# Mutating a minibinder against a Rubinisphaera protein

The target is the carboxypeptidase regulatory-like domain-containing protein from Rubinisphaera.

Target sequence: MLWNVRGLCAVMALLWAIPGCGGGDNGPQTYQVSGLVTYAGKPVSSGRIAFLPPADAGGPSYLFELNEGRYTGEVSAGQKRVEIYGTFETGEMESDDTGEKQIPVLETLPDKYNQSSELEVTISEGNNEDVNFELE

Starting binder: DDDDDDDDYYYFKKQIEQQIKKLEEEMEKFKKMGLKGRIRRKYEQQMEQNLKTLYYLYYKNFQ

Predicted structure:
């Protein structure tokens, strides 16, 4: 009768099935990059992470999905500017029309992690595991 | 006209376009799942914010 909550986990799994788009033939060398993004100790459950070239240099940009805070993809070596977009659960619950506090309140990340981001990371040649962003 | 911009410009543009298309397909599939109430609203808010992000990145970089 009331099975409205059964499908949530299955939908999120489908987002993980699609890797980043295949690159062109003439890109620079790229290396595996993966990690976890949290805000105030909570995963950024849905969103995007961008790796951009330094402001005074050119170069490729990369955009990956965040799934339960995790991302994986391939990024060229060197210093990158990072922009992180997405939503997180505040820890508060929202009452529905029945008065029950059943649904987590979501908020978007502050502009200082995306539009006005000063986040940086250096990507090494080789595997870059645990490239994590603990946002406050 | 500066059509000789590097391949990096077009690579990033294509990534964003492909992700928009994928997200729009996911939103259509989500409608067909028939979820109701606050659970539906949570996922709609997430997908709407993701789509807003992708359009912002598109216009920021390719206007």
């Amino acid at each position: 009768m009331l099975w409205n909550v059964r499908g949530l986990c299955a939908v999120m799994a489908l987002l993980w099935a699609i890797p980043g788009c295949g690159g062109g033939d003439n890109g620079p060398q790229t290396y595996q990059v993966s990690g976890l993004v949290t805000y105030a100790g909570k995963p950024v459950s849905s969103g995007r992470i961008a790796f951009l070239p330094p402001a005074d240099a050119g170069g490729p940009s990369y955009l990956f999905e965040l799934n339960e805070g995790r991302y994986t993809g391939e990024v060229s070596a060197g210093q990158k500017r990072v922009e992180i977009y997405g939503t997180f659960e505040t820890g508060e619950m929202e009452s529905d029309d029945t008065g029950e506090k059943q649904i987590p309140v979501l908020e978007t990340l502050p502009d200082k992690y995306n539009q006005s981001s000063e986040l940086e990371v250096t990507i090494s040649e080789g595997n870059n595991e645990d490239v994590n962003f603990e946002l406050e | 006209d500066d059509d000789d911009d590097d391949d990096d410009y077009y690579y990033f543009k294509k990534q964003i376009e492909q992700q928009i298309k994928k997200l729009e397909e996911e939103m259509e599939k989500f409608k067909k799942m028939g979820l109701k109430g606050r659970i539906r609203r949570k996922y709609e808010q997430q997908m709407e914010q993701n789509l807003k992000t992708l359009y912002y990145l598109y216009y920021k970089n390719f206007q």

All structures and outcomes described here are computed predictions, not experimental measurements.

## Phe12→Ile + Gln15→Thr + Arg38→Ala

The starting binder is the first template. Its Phe12 touches target Leu52 and Ser61, Gln15 hydrogen-bonds to the target backbone at Ser61 and Leu63, and Arg38 rests on target Ile103.

If these mutations go ahead, the template is predicted to remain the far better binder. Thr15 loses the backbone bonds, Ile12 keeps only Ser61, and although Ala38 still meets Ile103, the binder shifts. Shorter side chains may loosen the first helix's hold.

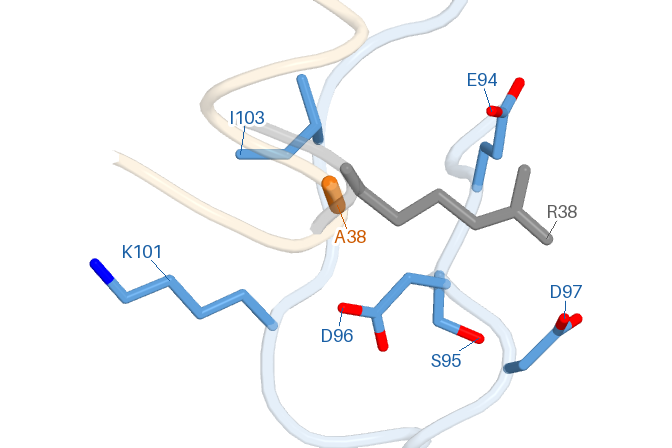
Arg38→Ala, old side chain gray and new orange, near target Glu94, Asp96 and Ile103 in blue. Each close-up shows one of several predicted models, with close polar atoms joined by dashes; the description keeps to bonds found in a majority of the models.

## Arg38→Lys + Gln46→Lys + Gln49→His

On the binder's second helix, Arg38 touches target Ile103, Gln46 meets target Ser46 and Leu106, and Gln49 lies against target Thr87 and Thr108.

In simulations, this variant binds about as favorably as the template, which is retained. Lys38 adds hydrogen bonds to target Ser95 and Asp97, His49 keeps the threonine contacts, and Lys46 loses Leu106. Gains and losses may cancel.

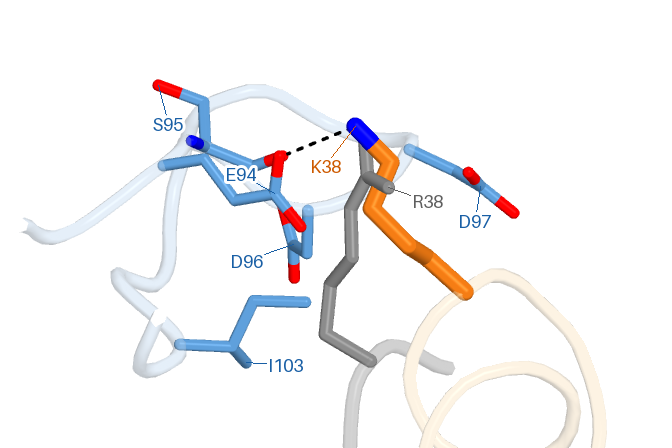
Arg38→Lys beside target Ser95, Asp97 and Ile103.

## Lys22→Arg + Arg38→Lys + Gln46→Arg

Lys22, on the binder's first helix, forms a salt bridge with target Glu65, while Arg38 and Gln46 touch target Ile103, Ser46 and Leu106.

The mutations make predicted binding weaker and are dropped. Lys38 again bonds to target Ser95, but Arg22 has no steady partner, Arg46 loses Leu106, and binder Lys42 parts from target Glu89. The accumulated losses probably matter more than any single one.

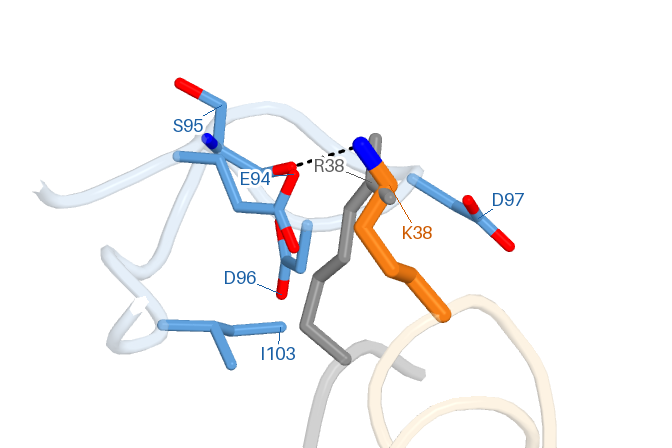
Arg38→Lys with target Ser95, Asp96 and Ile103.

## Lys22→Tyr + Glu26→Lys + Tyr43→His

Binder Lys22 pairs with target Glu65, Glu26 lies near that same acid and touches target Leu15, and Tyr43 meets target Leu8.

The modelled variant engages the target about as strongly as the template, which stays. None of the new residues makes a lasting contact, suggesting that the old contacts are dispensable here, or that relieving repulsion between the glutamates offsets their loss.

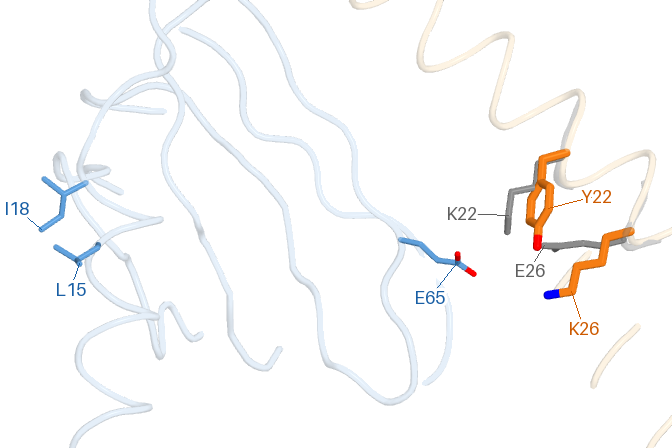
Lys22→Tyr + Glu26→Lys near target Leu15, Ile18 and Glu65.

## Asp8→Asn + Lys42→Tyr + Thr53→Val

Binder Asp8 lies against the target's Gly59–Pro60 loop. On the second helix, Lys42 forms a salt bridge with target Glu89, and Thr53 touches target Tyr85.

Following these mutations, the binder is expected to bind more tightly, and it becomes the template. Tyr42 hydrogen-bonds to Glu89 and lies against target Ile103, Pro104 and Leu106, while Asn8 and Val53 keep their predecessors' partners. A ring tipped with a hydroxyl plausibly suits a nonpolar patch bordered by an acid, though its contribution is not isolated.

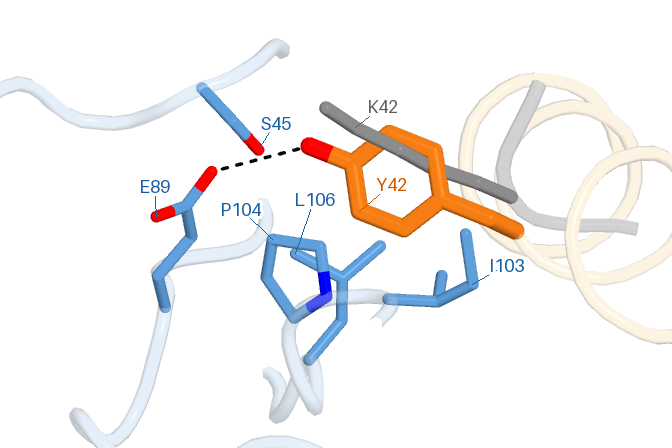
Lys42→Tyr among target Glu89, Ile103, Pro104 and Leu106.

## Tyr42→Val + Gln46→Ser + Lys60→His

In the new template, Tyr42 covers that patch, Gln46 hydrogen-bonds to target Ser45, and Lys60 pairs with target Glu83.

With these changes made, the template is predicted to be much the better binder. The variant has no reliable placement, so its contacts cannot explain why. Lost reach and lost charge are both candidates.

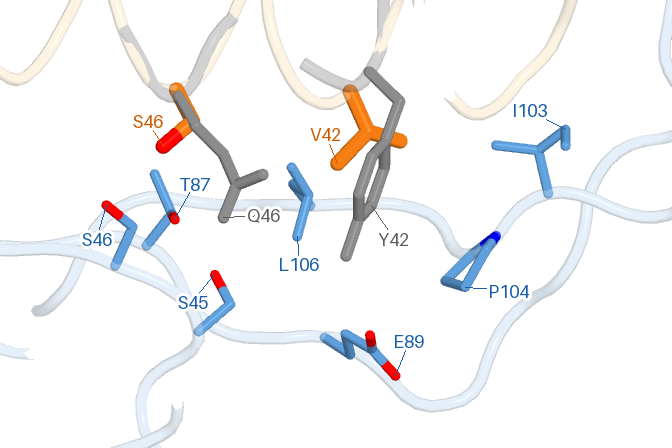
Tyr42→Val + Gln46→Ser, laid onto the template's pose, near target Ser45, Glu89 and Leu106.

## Gln15→Asn + Gln49→Ile + Asn50→Phe

Binder Gln15 bonds to the target backbone, Gln49 touches target Thr87 and Thr108, and Asn50 hydrogen-bonds to target Ser46.

In simulations, this variant binds far less favorably than the template. Its position is uncertain, but Asn15 may be too short to reach the backbone, and the Phe50 side chain cannot replace an amide's hydrogen bond.

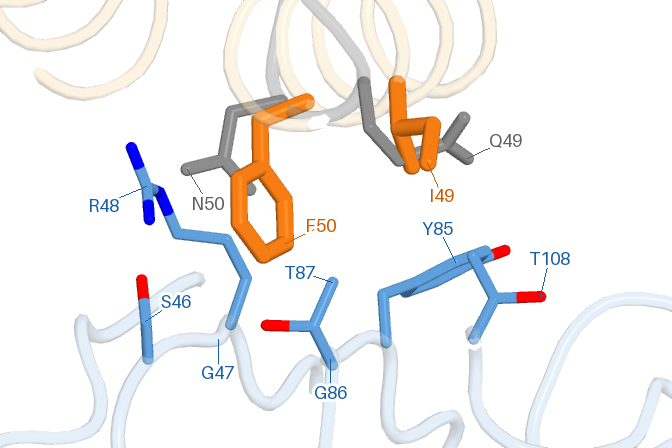
Gln49→Ile + Asn50→Phe near target Ser46, Arg48, Thr87 and Thr108.

## Asn8→Leu + Gln46→Asn + Leu57→Trp

Binder Asn8 touches target Gly59 and Pro60, Gln46 reaches target Ser45, Ser46 and Leu106, and Leu57 sits against target Leu63 and Tyr85.

The mutations make computed binding much weaker. Leu8 keeps the loop contacts, Asn46 trades Ser45 and Leu106 for a bond to target Thr87, and Trp57 additionally reaches target Arg48, Ala50 and Glu83. These contacts do not readily explain so large a drop.

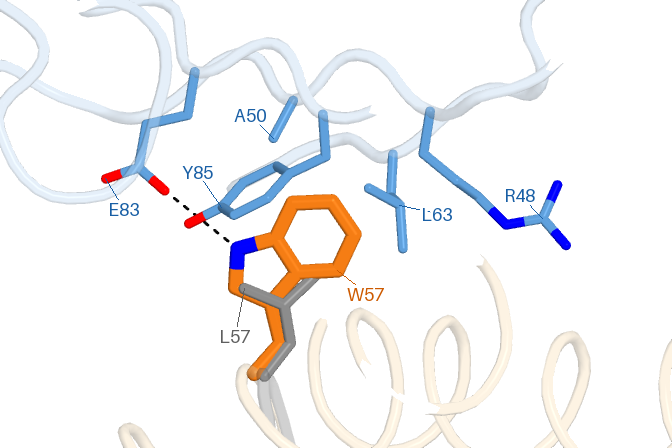
Leu57→Trp among target Arg48, Leu63, Glu83 and Tyr85.

## Lys22→Arg + Gln46→Leu + Asn50→Ser

Binder Lys22 pairs with target Glu65, while Gln46 and Asn50 hydrogen-bond to target Ser45 and Ser46, respectively.

The modelled variant engages the target far less strongly than the template. Arg22 only grazes Glu65, Leu46 touches just target Leu106, and Ser50 bonds to target Arg48 instead. Abandoning the target's serines is a plausible cost.

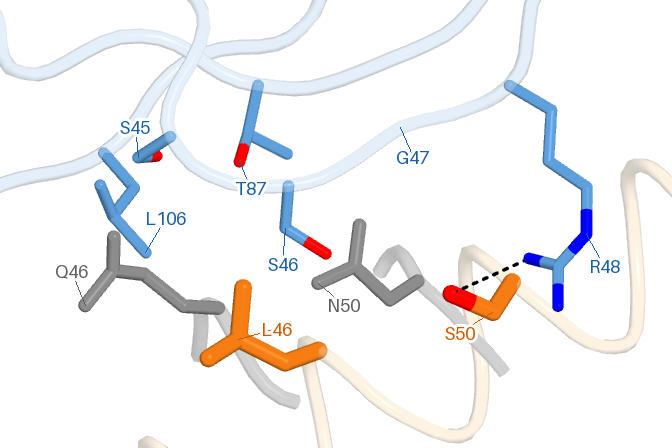
Gln46→Leu + Asn50→Ser beside target Ser45, Ser46, Arg48 and Leu106.

## Gln19→Tyr + Arg38→Lys + Tyr42→Val

Binder Gln19 bonds to target Arg48 and the Leu63 backbone. In this template Arg38 pairs with target Glu94, and Tyr42 covers the patch around target Pro104.

Following these mutations, the binder is expected to bind far less tightly, and no dependable arrangement emerges. Since Lys38 is tolerated in an earlier variant, suspicion falls on bulky Tyr19 or short Val42.

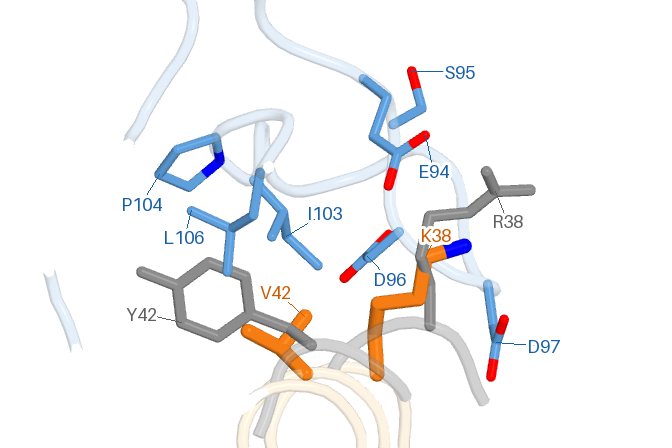
Arg38→Lys + Tyr42→Val near target Glu94, Ile103 and Pro104.

## Tyr42→Val + Val53→Leu + Leu57→Ala

Binder Tyr42 spans target Glu89 and the neighboring nonpolar patch, while Val53 and Leu57 lean on target Tyr85.

If these mutations are made, the template is predicted to bind far better. The variant cannot be placed with confidence, but shrinking residues 42 and 57 probably removes packing at widely separated points on the second helix.

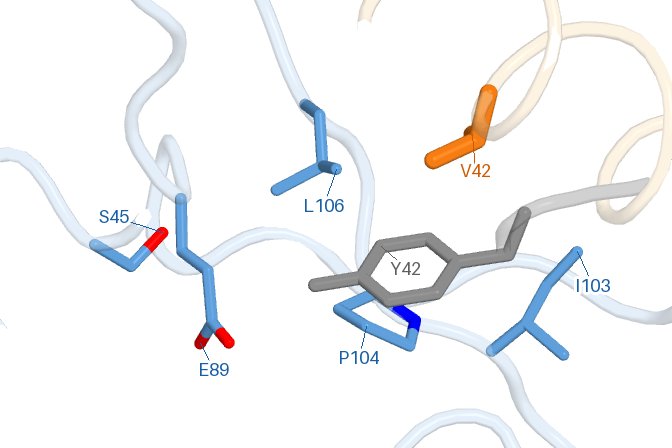
Tyr42→Val with target Glu89, Ile103, Pro104 and Leu106.

## Gln15→Met + Leu54→Ala + Lys60→Gly

Binder Gln15 bonds to the target backbone, Leu54 rests on target Arg48, and Lys60 pairs with target Glu83.

In simulations, the variant binds much less favorably than the template, and its geometry is unresolved. Each change could contribute: methionine lacks the amide, alanine the bulk, and glycine the charge.

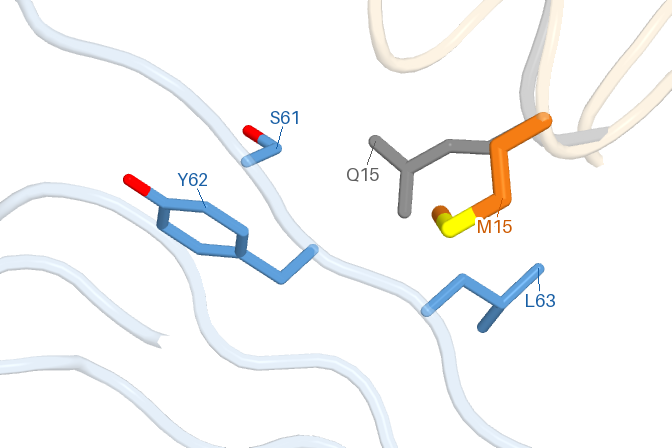
Gln15→Met, laid onto the template's pose, beside target Ser61, Tyr62 and Leu63.

## Asn8→Met + Lys22→Arg + Tyr42→Thr

Binder Asn8 touches target Gly59 and Pro60, Lys22 pairs with target Glu65, and Tyr42 contacts target Glu89, Ile103, Pro104 and Leu106.

The mutations make predicted binding far weaker. The binder shifts, Met8 exchanges Gly59 for target Gly27, and Arg22 keeps the salt bridge. Thr42 loses Glu89 and Pro104, suggesting that a hydroxyl on a short side chain cannot stand in for tyrosine.

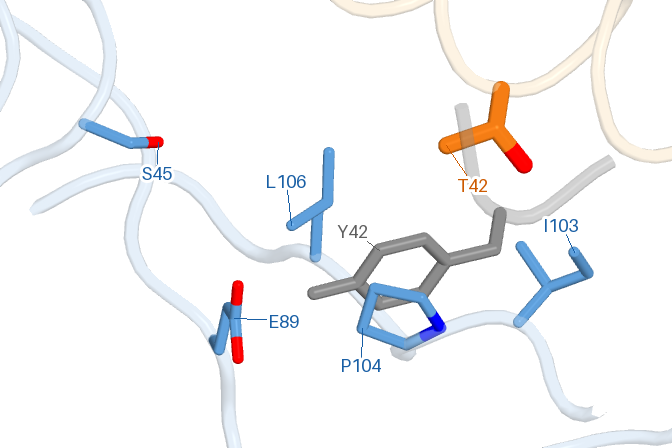
Tyr42→Thr near target Glu89, Ile103, Pro104 and Leu106.

## Gln46→Met + Tyr56→Arg + Leu57→Met

Binder Gln46 bonds to target Ser45, Tyr56 touches target Tyr85 and Gln115, and Leu57 meets target Leu63 and Tyr85.

The modelled variant engages the target much less strongly than the template, without a trustworthy placement. More flexible side chains may fit poorly around Tyr85, and Met46 probably forfeits the serine bond.

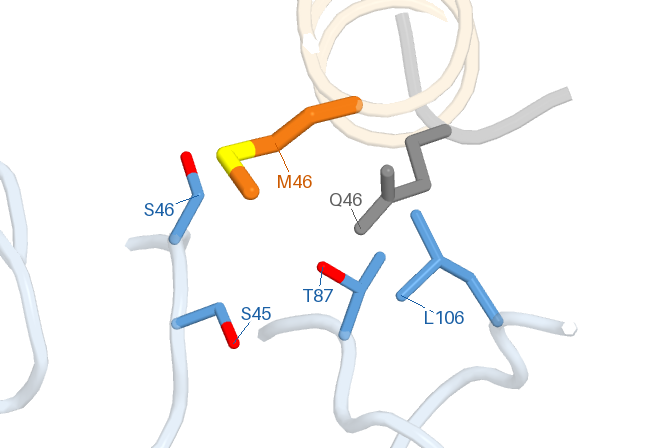
Gln46→Met beside target Ser45, Ser46, Thr87 and Leu106.

## Asp3→Met + Tyr11→Phe + Lys60→Arg

Asp3, in the binder's opening loop, has no regular partner. Tyr11 touches target Tyr62, and Lys60 pairs with target Glu83.

Following these mutations, the binder is expected to bind more tightly, and it becomes the template. Met3 reaches target Gly27 and Pro28, Phe11 adds target Pro60, and Arg60 preserves the salt bridge. Binder Asn8 also gains a bond to the backbone of target Gly59. Added nonpolar contact with the target's loops may help, though no mutation can be credited alone.

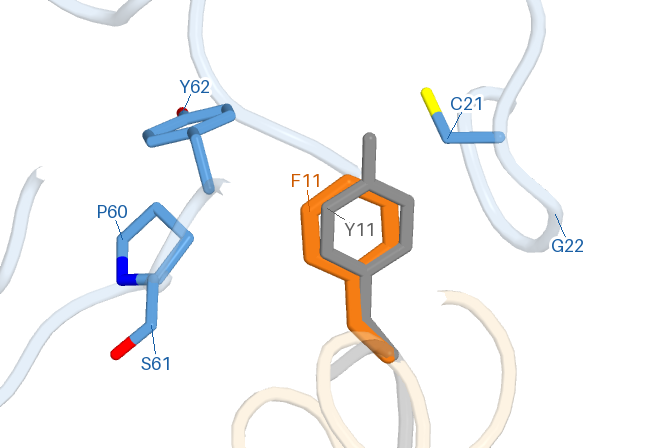
Tyr11→Phe, with the old binder laid onto the new pose, near target Pro60 and Tyr62.

## Lys14→Arg + Arg38→Lys + Gln45→Arg

Binder Lys14 makes no consistent contact, Arg38 bonds to target Glu94 and the Ser95 backbone, and Gln45 touches target Leu106.

If these mutations go ahead, the template is predicted to be roughly matched, so it stays. Arg14 remains free, Lys38 turns toward target Lys101 and Gln102, and Arg45 takes over the Glu94 salt bridge, which may compensate.

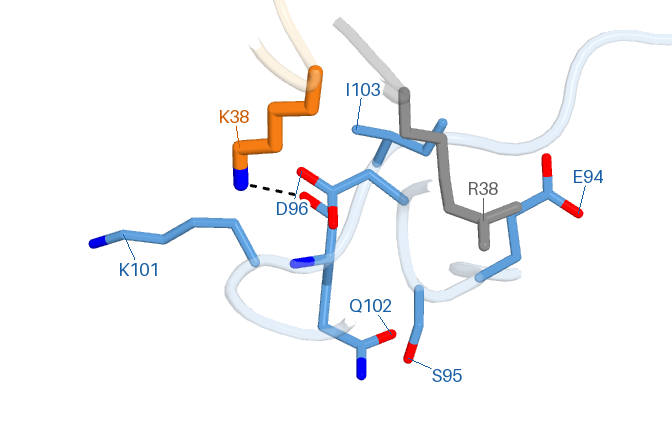
Arg38→Lys among target Glu94, Lys101, Gln102 and Ile103.

## Gln46→Lys + Gln49→Val + Lys52→Glu

Binder Gln46 bonds to target Ser45, Gln49 touches target Thr87 and Thr108, and Lys52 has no steady partner.

In simulations, the variant binds about as favorably as the template and is not adopted. Val49 keeps the threonine contacts and Glu52 stays free. Lys46 exchanges the Ser45 bond for a salt bridge with target Glu68, apparently an even trade.

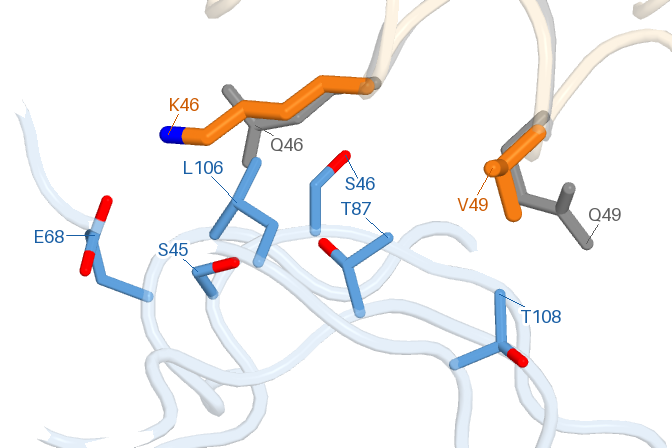
Gln46→Lys + Gln49→Val near target Ser45, Glu68, Thr87 and Thr108.

## The resulting design

The best design, predicted to bind better than the starting one, carries Asp3→Met + Asp8→Asn + Tyr11→Phe + Lys42→Tyr + Thr53→Val + Lys60→Arg.

Final binder: DDMDDDDNYYFFKKQIEQQIKKLEEEMEKFKKMGLKGRIRRYYEQQMEQNLKVLYYLYYRNFQ

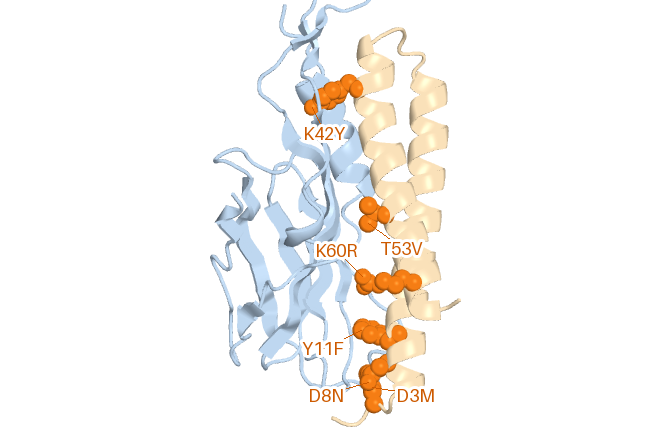
The final complex, target pale blue and binder pale orange, with side chains that differ from the start as orange spheres.

Because mutations come in groups, the preferences at each position are inferences. Along the binder's opening loop and first helix, the predictions favor nonpolar Met3, Phe11 and Phe12 against the target's loops, with amides at 8, 15 and 19 to bond to its backbone.

On the second helix, they favor Tyr42 spanning target Glu89 and the adjoining nonpolar patch, glutamine or lysine at 46, and Asn50 facing target Ser46. Binder Val53, Tyr56 and Leu57 gather around target Tyr85, and a positive charge at 60 meets target Glu83.

Binder positions 14, 26, 38, 43, 45, 49 and 52 tolerate some change. The predictions disfavor combinations that shrink Tyr42, replace Gln15, Asn50 or Leu57, put arginine at 22, or make residue 46 short or nonpolar.